Side-chain replacements in a minibinder against a Saprolegnia C2 domain

This site asks a binder to satisfy the backbone hydrogen bonds of an exposed strand, cover nonpolar side chains nearby, and accommodate charges of both signs. The target is a C2 domain-containing protein from Saprolegnia, possibly a single domain of it, and the binder has 72 residues. All structures and binding effects here are computed predictions, not experimental measurements.

Target sequence: MQSTDVSTAPRLLRVQVARVVNAPRPSFIAALPHKLSVTTKLLGDESTEHVTPPLSAGPTTGSVAWAREVYVFELTKAEMHDRLLEVTLVESNGFGMRNIVGRASVPLSTYEADRSQVHEIKVAVEHGMRIVLHIDVWDSGDSHGARRLPDPKAPYTY

Starting binder: MSEEQEREAERIILEVIRRLRREKGLTDDFQIGTYFDGDIVNYIVHDKKKDIFYLYRYDFSKKELKFIGEES

The predicted pose of the binder on its target:
């Protein structure tokens, strides 16, 4: 008879996909725009997948930014130590072709260990591009609405 | 690349991490990138605390995972 198994303590993982930096500049042939989208999921669990709207990089900025792409994942404490967050950068062209530009996974235990802040991480992918995420972790008993991620309407820099 | 190969490549990620933890002392601050090249998948693991890069390569045709090297 066990009544308190800390390994099953519930957690909410919040992941904001803020932007992709060092994105390819639009080509001289503007009629064939490339759009970028980011998928996030817990590695091995397709039912947790979230996909950002596809967006084009600005002609001079080299970045793609999303205003409010915040996704919530439900995990146990044990899962925060055992599982990975997978992010995939997907490009589509004007002909509807979709290519995976890069795919990477990160552990979550660091964010579980420091739940006092929102972490900004940059996930390197192909061709020098980086996916910028903001991540925090809450106890299931915390008021989700009382805690803050960065204001979704404010611009993200980095 | 097939959907089955993508799922297999995902499963191999966990094995790469397990081997690196056991054999190289991979810390909890890392990133693992997955890079497809025909019948080969390259796994580049960056241990951000040690600032070491590890390379594993998986061959779909041979079902063989090899450690290629490390670089700091």
């Amino acid at each position: 008879m066990q009544s308190t198994d800390v390994s099953t303590a519930p957690r909410l993982l919040r992941v904001q996909v803020a932007r992709v930096v060092n994105a390819p500049r639009p080509s001289f042939i503007a009629a064939l725009p490339h759009k970028l989208s980011v998928t996030t999921k817990l590695l091995g669990d397709e039912s947790t997948e979230h996909v950002t709207p596809p967006l084009s990089a600005g002609p001079t900025t080299g970045s793609v930014a999303w205003a409010r792409e915040v996704y919530v994942f439900e995990l146990t404490k044990a899962e925060m130590h055992d599982r990975l967050l997978e992010v995939t950068l997907v490009e589509s062209n004007g002909f509807g072709m979709r290519n995976i530009v890069g795919r990477a996974s990160v552990p979550l235990s660091t964010y579980e260990a420091d739940r006092s802040q929102v972490h900004e991480i940059k996930v390197a992918v192909e061709h020098g591009m980086r996916i910028v995420l903001h991540i925090d972790v809450w106890d299931s008993g915390d008021s989700h609405g009382a805690r803050r991620l960065p204001d979704p309407k404010a611009p993200y820099t980095y | 690349m097939s959907e089955e190969q993508e799922r297999e490549a995902e499963r191999i990620i966990l094995e790469v991490i397990r081997r690196l933890r056991r054999e190289k002392g991979l810390t909890d601050d890392f990133q693992i990138g997955t890079y497809f090249d025909g019948d080969i998948v390259n796994y580049i693991v960056h241990d951000k605390k040690k600032d070491i890069f590890y390379l594993y390569r998986y061959d779909f045709s041979k079902k063989e995972l090899k450690f290629i090297g490390e670089e700091s």

At the start, binder Ile32 and Thr34, in its first strand, pair backbone to backbone with target Ser105 and Arg103. The binder's first helix lies over target Leu43 and Leu84. Each trial modifies the parent, meaning the best design so far, and is compared with it.

Trial 1 makes Met1Pro at the binder's N terminus and Leu14Tyr in the helix. Predicted binding strength is higher than for the parent. Position 1 has no lasting contact with the target in either form. Binder Leu14 touches only target Leu43, whereas tyrosine also reaches Leu84 and hydrogen bonds to the Leu43 backbone. A ring with a polar tip suits both jobs and is the likelier source of the gain, although the replacements are not tested apart. Both carry forward.

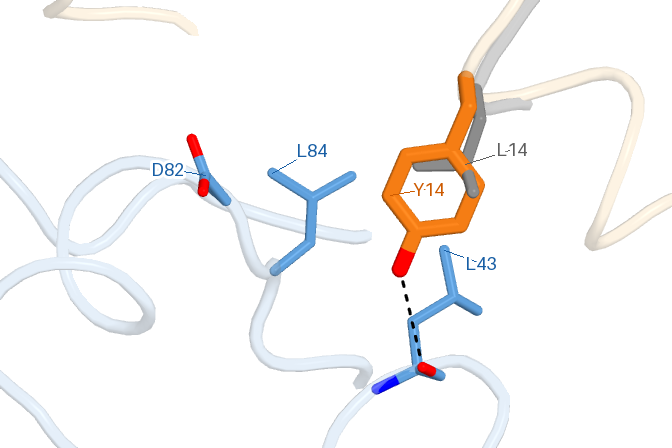
Leu14Tyr, with the old side chain in gray, the new one in orange, and target Leu43, Asp82 and Leu84 in blue. In every panel, a dashed line is a polar contact in that particular model; some don't hold up in repeat predictions, and the text doesn't count them.

Trial 2 pairs Asp28Leu, in the loop before the strand, with Ile32His. Computed affinity is sharply down. In the parent, binder Asp28 makes a backbone hydrogen bond to target Thr110, and binder Ile32 rests against target Ser105. The variant cannot be placed reliably, so its contacts are unknown. A polar ring may be a poor substitute for isoleucine in the paired strand.

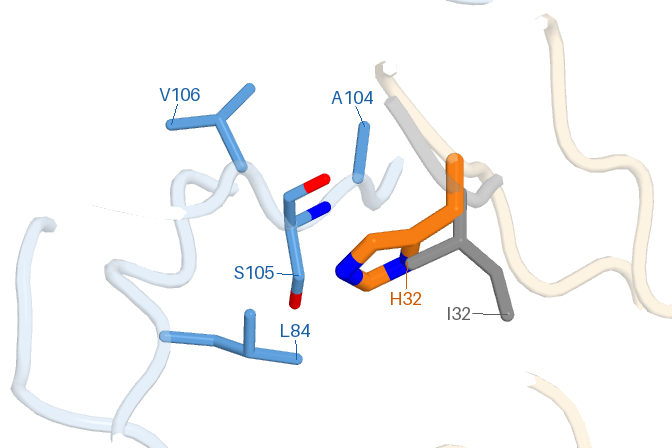
Ile32His laid onto the parent's pose, with target Leu84, Ala104, Ser105 and Val106.

Trial 3 introduces Phe30Val and Ile32Thr in the strand, after which the modelled complex is far less stable. No trustworthy binding arrangement emerges. Valine may be too short to replace the phenyl ring against target Pro107, while threonine keeps isoleucine's branching but gives up nonpolar surface.

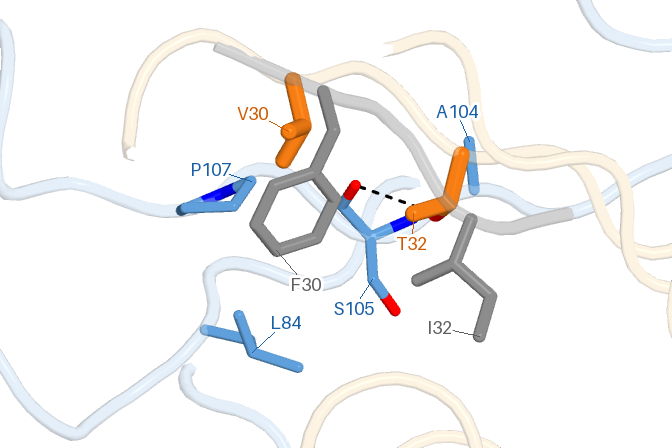
Phe30Val and Ile32Thr beside target Leu84, Ala104, Ser105 and Pro107.

Trial 4 combines Ile32Val with Gly33Tyr. Predicted binding is much weaker than for the parent, and the binder's placement is uncertain. Binder Gly33 only grazes target Arg103 and Ala104, so a large ring there might crowd the strands. The methyl group lost from binder position 32 could also matter.

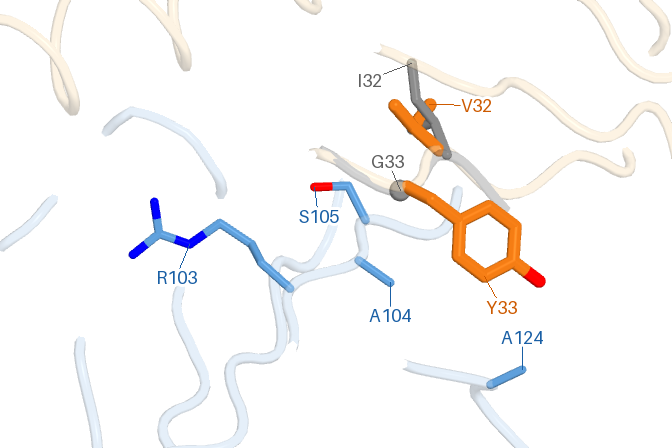
Ile32Val and Gly33Tyr with target Arg103, Ala104, Ser105 and Ala124.

Trial 5 places Glu10Ile and Ile13Asn in the helix. Computed affinity is essentially flat. Binder Glu10 forms a salt bridge with target Lys41 but also sits near the like charges of target Glu46 and Glu86. Isoleucine removes attraction and repulsion together, and lies against target Leu43 and Gly44. Binder Asn13 still touches Leu43, while binder Tyr14 loses its hydrogen bond. These changes may offset each other, and the parent stays.

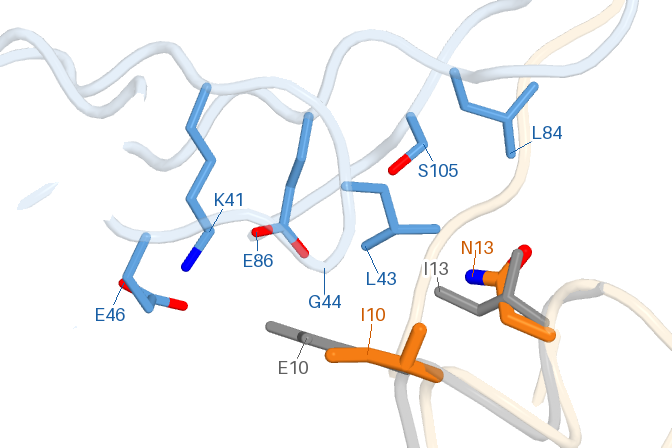
Glu10Ile and Ile13Asn among target Lys41, Leu43, Gly44, Glu46 and Glu86.

In trial 6, following Glu10Asp and Phe30Trp, the complex is predicted to be more stable. The shorter aspartate stays on target Leu43 and near Glu86, but loses both the Lys41 salt bridge and the close approach to Glu46. Tryptophan keeps the contact with target Pro107 and extends to Leu84. Broader nonpolar cover, less repulsion or both may outweigh the losses, which include the hydrogen bond from binder Tyr14 and the contact of binder Ile17 with target Leu84. This variant becomes the parent.

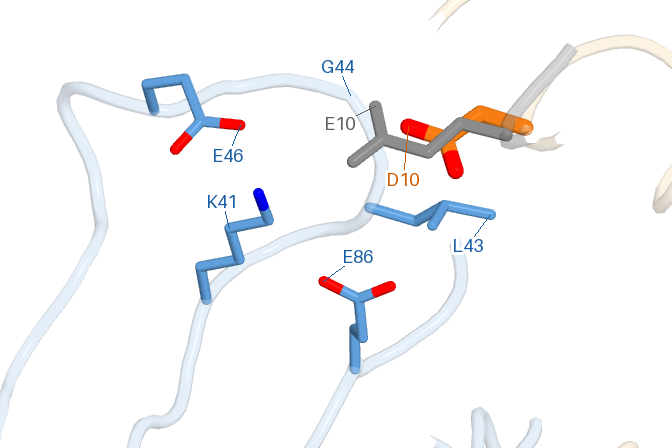
Glu10Asp with target Lys41, Leu43, Gly44, Glu46 and Glu86.

Trial 7 makes Asp28Asn and Gly33Pro. Modelled binding strength falls far below the parent's. Asparagine preserves the backbone bond to target Thr110, and proline hardly engages the target. Elsewhere, binder Trp30, Gln31 and Phe36 gain contacts, but binder Ile13 and Ile32 lose their packing, and binder Lys48 loses a hydrogen bond to the backbone of target Lys122. Proline has a constrained backbone and no amide hydrogen, so it plausibly distorts the strand and shifts the interface.

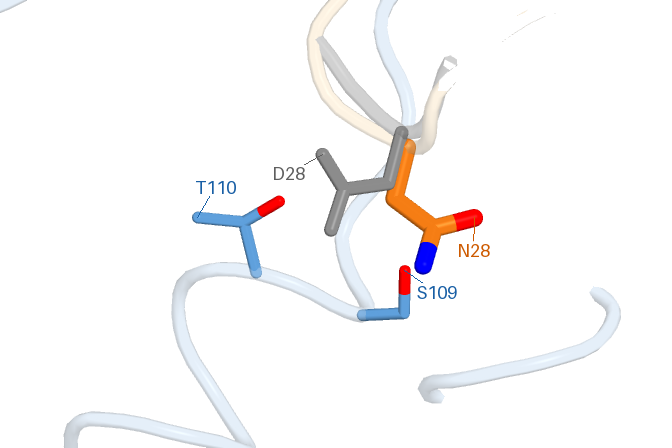
Asp28Asn beside target Ser109 and Thr110.

Trial 8 tests Trp30Pro and Thr34Ile. Predicted affinity drops steeply, and there is no dependable model of the complex. Proline removes the ring that covers target Leu84 and Pro107 and may disturb the strand. Isoleucine could in principle keep threonine's backbone bond to target Arg103, but its share of the loss is unknown.

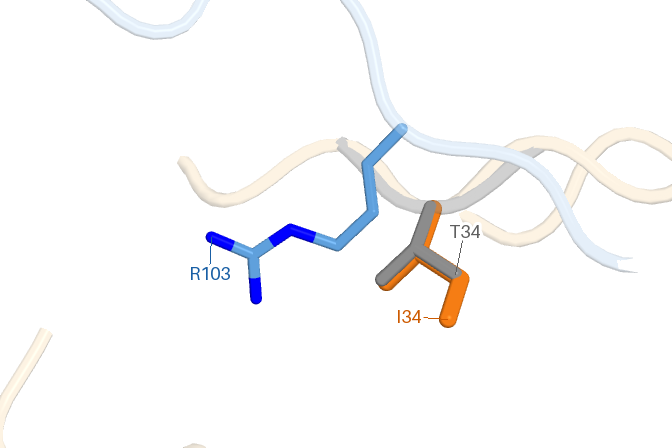
Thr34Ile laid onto the parent's pose, next to target Arg103.

Trial 9 brings Glu6Gln to the helix and Tyr35Lys to the strand, leaving the modelled complex about as stable as the parent's. The salt bridge from binder position 6 to target Arg103 becomes a hydrogen bond. Lysine lies against target Glu126 as tyrosine does, without forming a salt bridge despite its opposite charge. Both positions retain their partners, which may explain the even result. Neither replacement is kept from this trial.

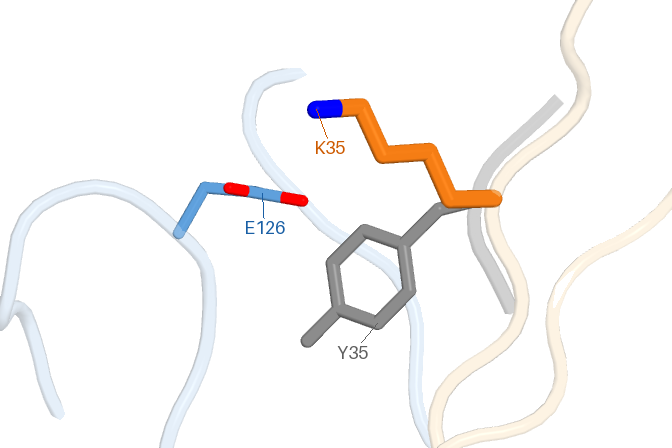
Tyr35Lys beside target Glu126.

Trial 10 joins Ile13Phe with Ile32Ala. Binding is expected to be far weaker than for the parent, and the variant's contacts cannot be assigned. Alanine removes most of the side chain that meets target Ser105, while phenylalanine may fit poorly over target Leu43. Either could be responsible.

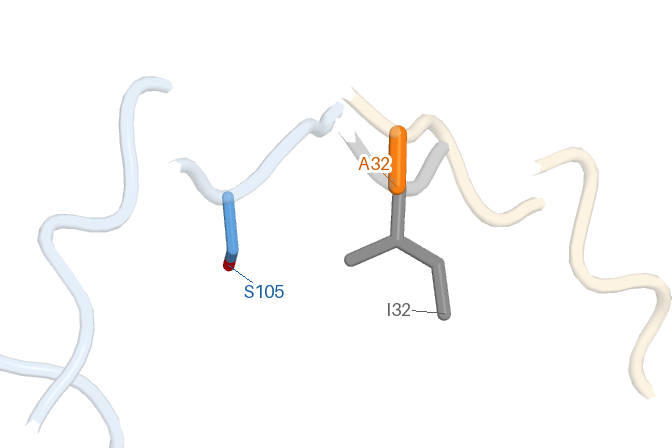
Ile32Ala laid onto the parent's pose, next to target Ser105.

Trial 11 makes Trp30Tyr and Gln31Glu. Computed affinity is roughly unchanged. Tyrosine covers target Leu84 and Pro107 as tryptophan does. Glutamate keeps the hydrogen bond to the target Ala124 backbone, and its packing moves from Val123 and Ala124 to Val106 and Val123. Binder Asp10 gains a salt bridge to target Lys41, and binder Tyr14 trades its contact with target Leu84 for its earlier hydrogen bond. Binder Asp28 loses its bond and Ile32 its packing. The exchanges appear to balance, and the parent stays.

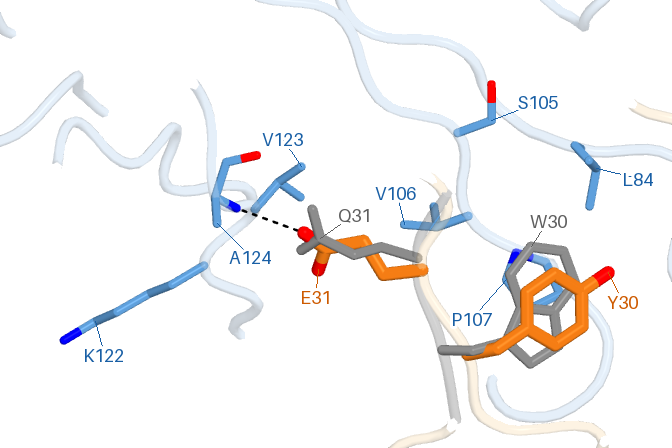
Trp30Tyr and Gln31Glu with target Leu84, Val106, Pro107, Val123 and Ala124.

In trial 12, following Asp10Asn and Tyr14Val, the predicted complex is much less stable. Its geometry is too uncertain to read. Valine probably cannot span target Leu43 and Leu84 as tyrosine does, and it is less suited to a helix. Removing the charge at binder position 10 is tolerated in trial 5, which points tentatively to the valine.

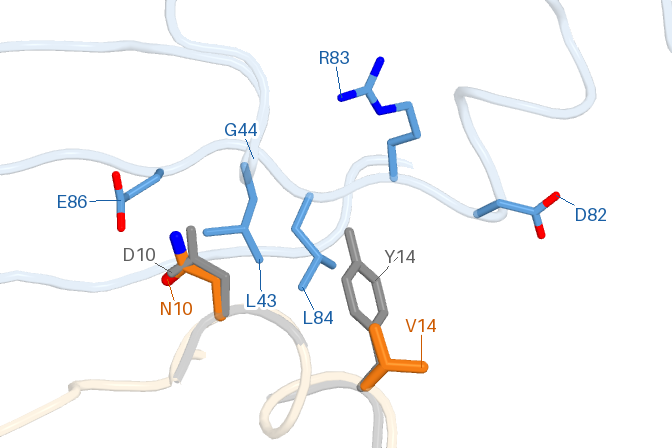
Asp10Asn and Tyr14Val laid onto the parent's pose, with target Leu43, Gly44, Leu84 and Glu86.

Trial 13 pairs Gln31Val with the loop replacement Lys48Tyr. Predicted binding strength is lower than for the parent. Valine touches target Val106 but gives up glutamine's packing against Val123 and Ala124 and its hydrogen bond to the Ala124 backbone. Tyrosine preserves the bond to target Lys122, and binder Phe36 gains contact with target Arg103. Losing the long polar side chain at binder position 31 therefore seems the likelier cost.

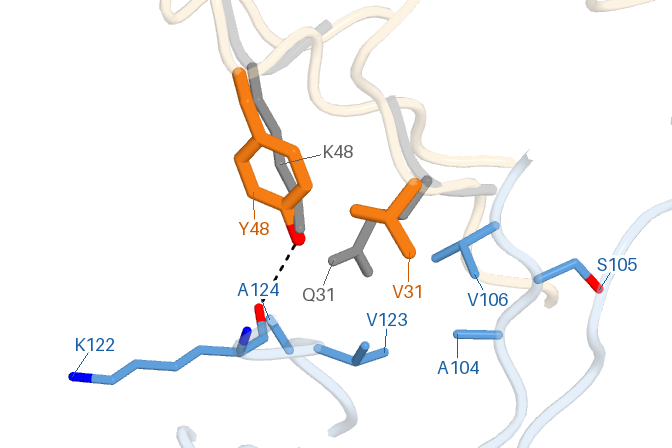
Gln31Val and Lys48Tyr with target Val106, Lys122, Val123 and Ala124.

Trial 14 combines Gly33Leu with Tyr35Lys. Computed affinity is up. Where glycine scarcely meets the target, leucine reaches the nonpolar Val125 on its surface. Binder Lys35 lies against target Glu126 and this time forms a salt bridge with it. Because the same lysine makes no such bridge in trial 9, leucine may help position it as well as adding contact, though the two backgrounds differ at binder position 6 too. Both replacements carry forward.

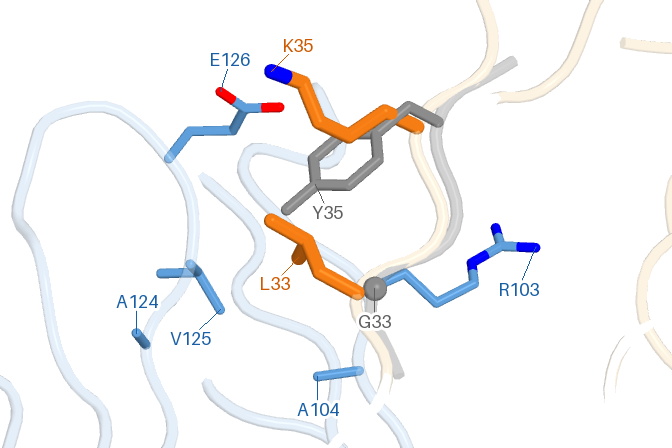
Gly33Leu and Tyr35Lys with target Arg103, Ala104, Ala124, Val125 and Glu126.

Trial 15 introduces Ile32Ser and Phe36Glu in the strand, after which the modelled complex is far less stable. Serine holds the backbone pairing with target Ser105 but loses the packing there. Glutamate forms a salt bridge to target Arg103, which phenylalanine only brushes, while binder Glu6 loses its own bridge to that arginine. The variant apparently swaps one ion pair for another and sacrifices nonpolar contact.

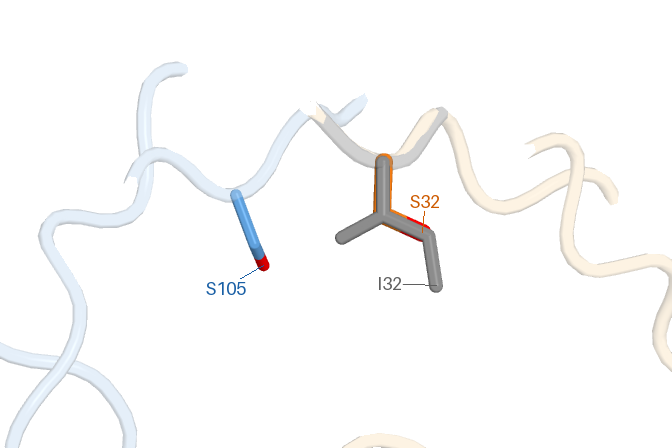
Ile32Ser beside target Ser105.

Trial 16 makes Ile32Tyr and Thr34Glu. Predicted binding is much weaker than for the parent, with no reliable placement on the target. Both positions supply the parent's backbone pairing, to target Ser105 and Arg103. A bulky ring may obstruct that pairing, and replacing two beta-branched residues may also weaken the strand.

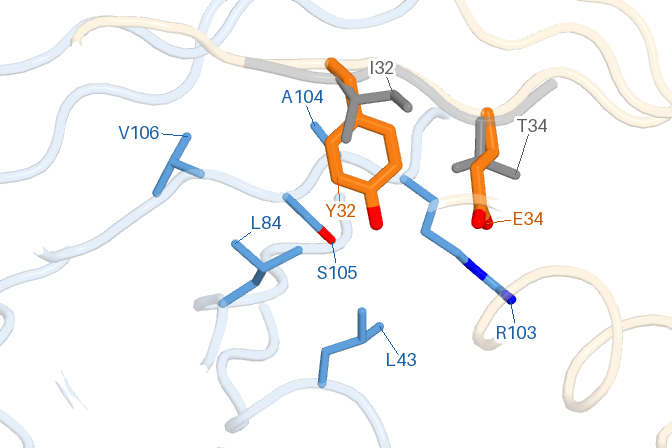
Ile32Tyr and Thr34Glu laid onto the parent's pose, with target Leu43, Leu84, Arg103 and Ser105.

Trial 17 tests Asp28Tyr and Trp30Tyr. Computed affinity is down. Binder Tyr28 loses the backbone bond to target Thr110 and only skims that region, while binder Tyr30 still covers target Leu84 and Pro107. Binder Ile17 and Gln31 gain packing, but Tyr14 comes away from target Leu84 and Ile32 loses its packing against target Ser105. Since Trp30Tyr is tolerated in trial 11, the loop replacement is more suspect. The Thr110 bond is lost in that trial too, so its loss alone does not explain the decline.

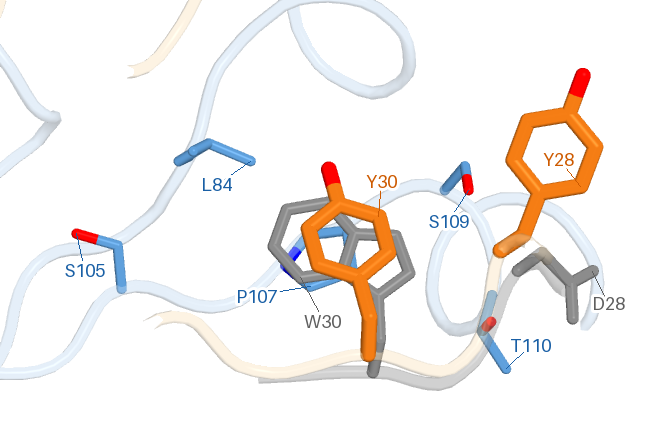
Asp28Tyr and Trp30Tyr with target Leu84, Ser105, Pro107, Ser109 and Thr110.

The best design comes from trial 14 and carries Met1Pro, Glu10Asp, Leu14Tyr, Phe30Trp, Gly33Leu and Tyr35Lys. It is predicted to bind far better than the starting design, and its interface is modelled with confidence.

Final binder: PSEEQEREADRIIYEVIRRLRREKGLTDDWQILTKFDGDIVNYIVHDKKKDIFYLYRYDFSKKELKFIGEES

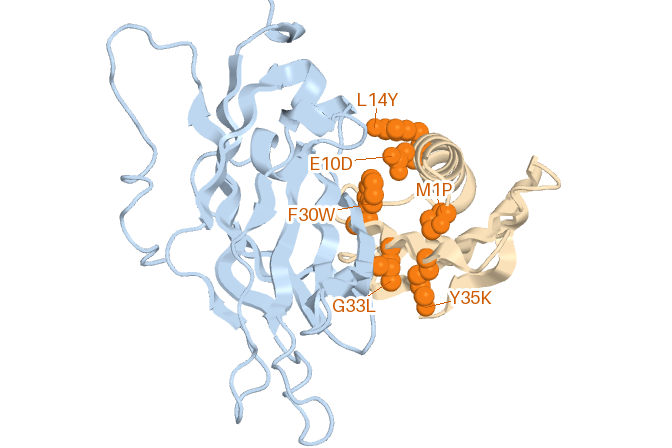
The final complex, with the target in pale blue, the binder in pale orange, and side chains that differ from the start as orange spheres.

The predictions favor a binder whose strand pairs with target Ser105 and Arg103 through Ile32 and Thr34. Every variant that replaces Ile32 fares far worse, though each also carries a second replacement. Around this core, they favor a broad aromatic ring at binder position 30 over target Leu84 and Pro107, and a long polar side chain at 31 for the target Ala124 backbone. Leucine at 33 and lysine at 35 are favored as a pair, meeting target Val125 and Glu126.

On the helix, the favored design spans target Leu43 and Leu84 with Tyr14 and meets target Arg103 with Glu6, while binder positions 10 and 13 accept some variation. In the loops, binder Asp28 and Lys48 add hydrogen bonds to target Thr110 and Lys122. The predictions argue against proline in the strand, small side chains at binder positions 14, 30 and 31, bulky ones at 28, and a second acid competing for target Arg103, all inferred from paired replacements.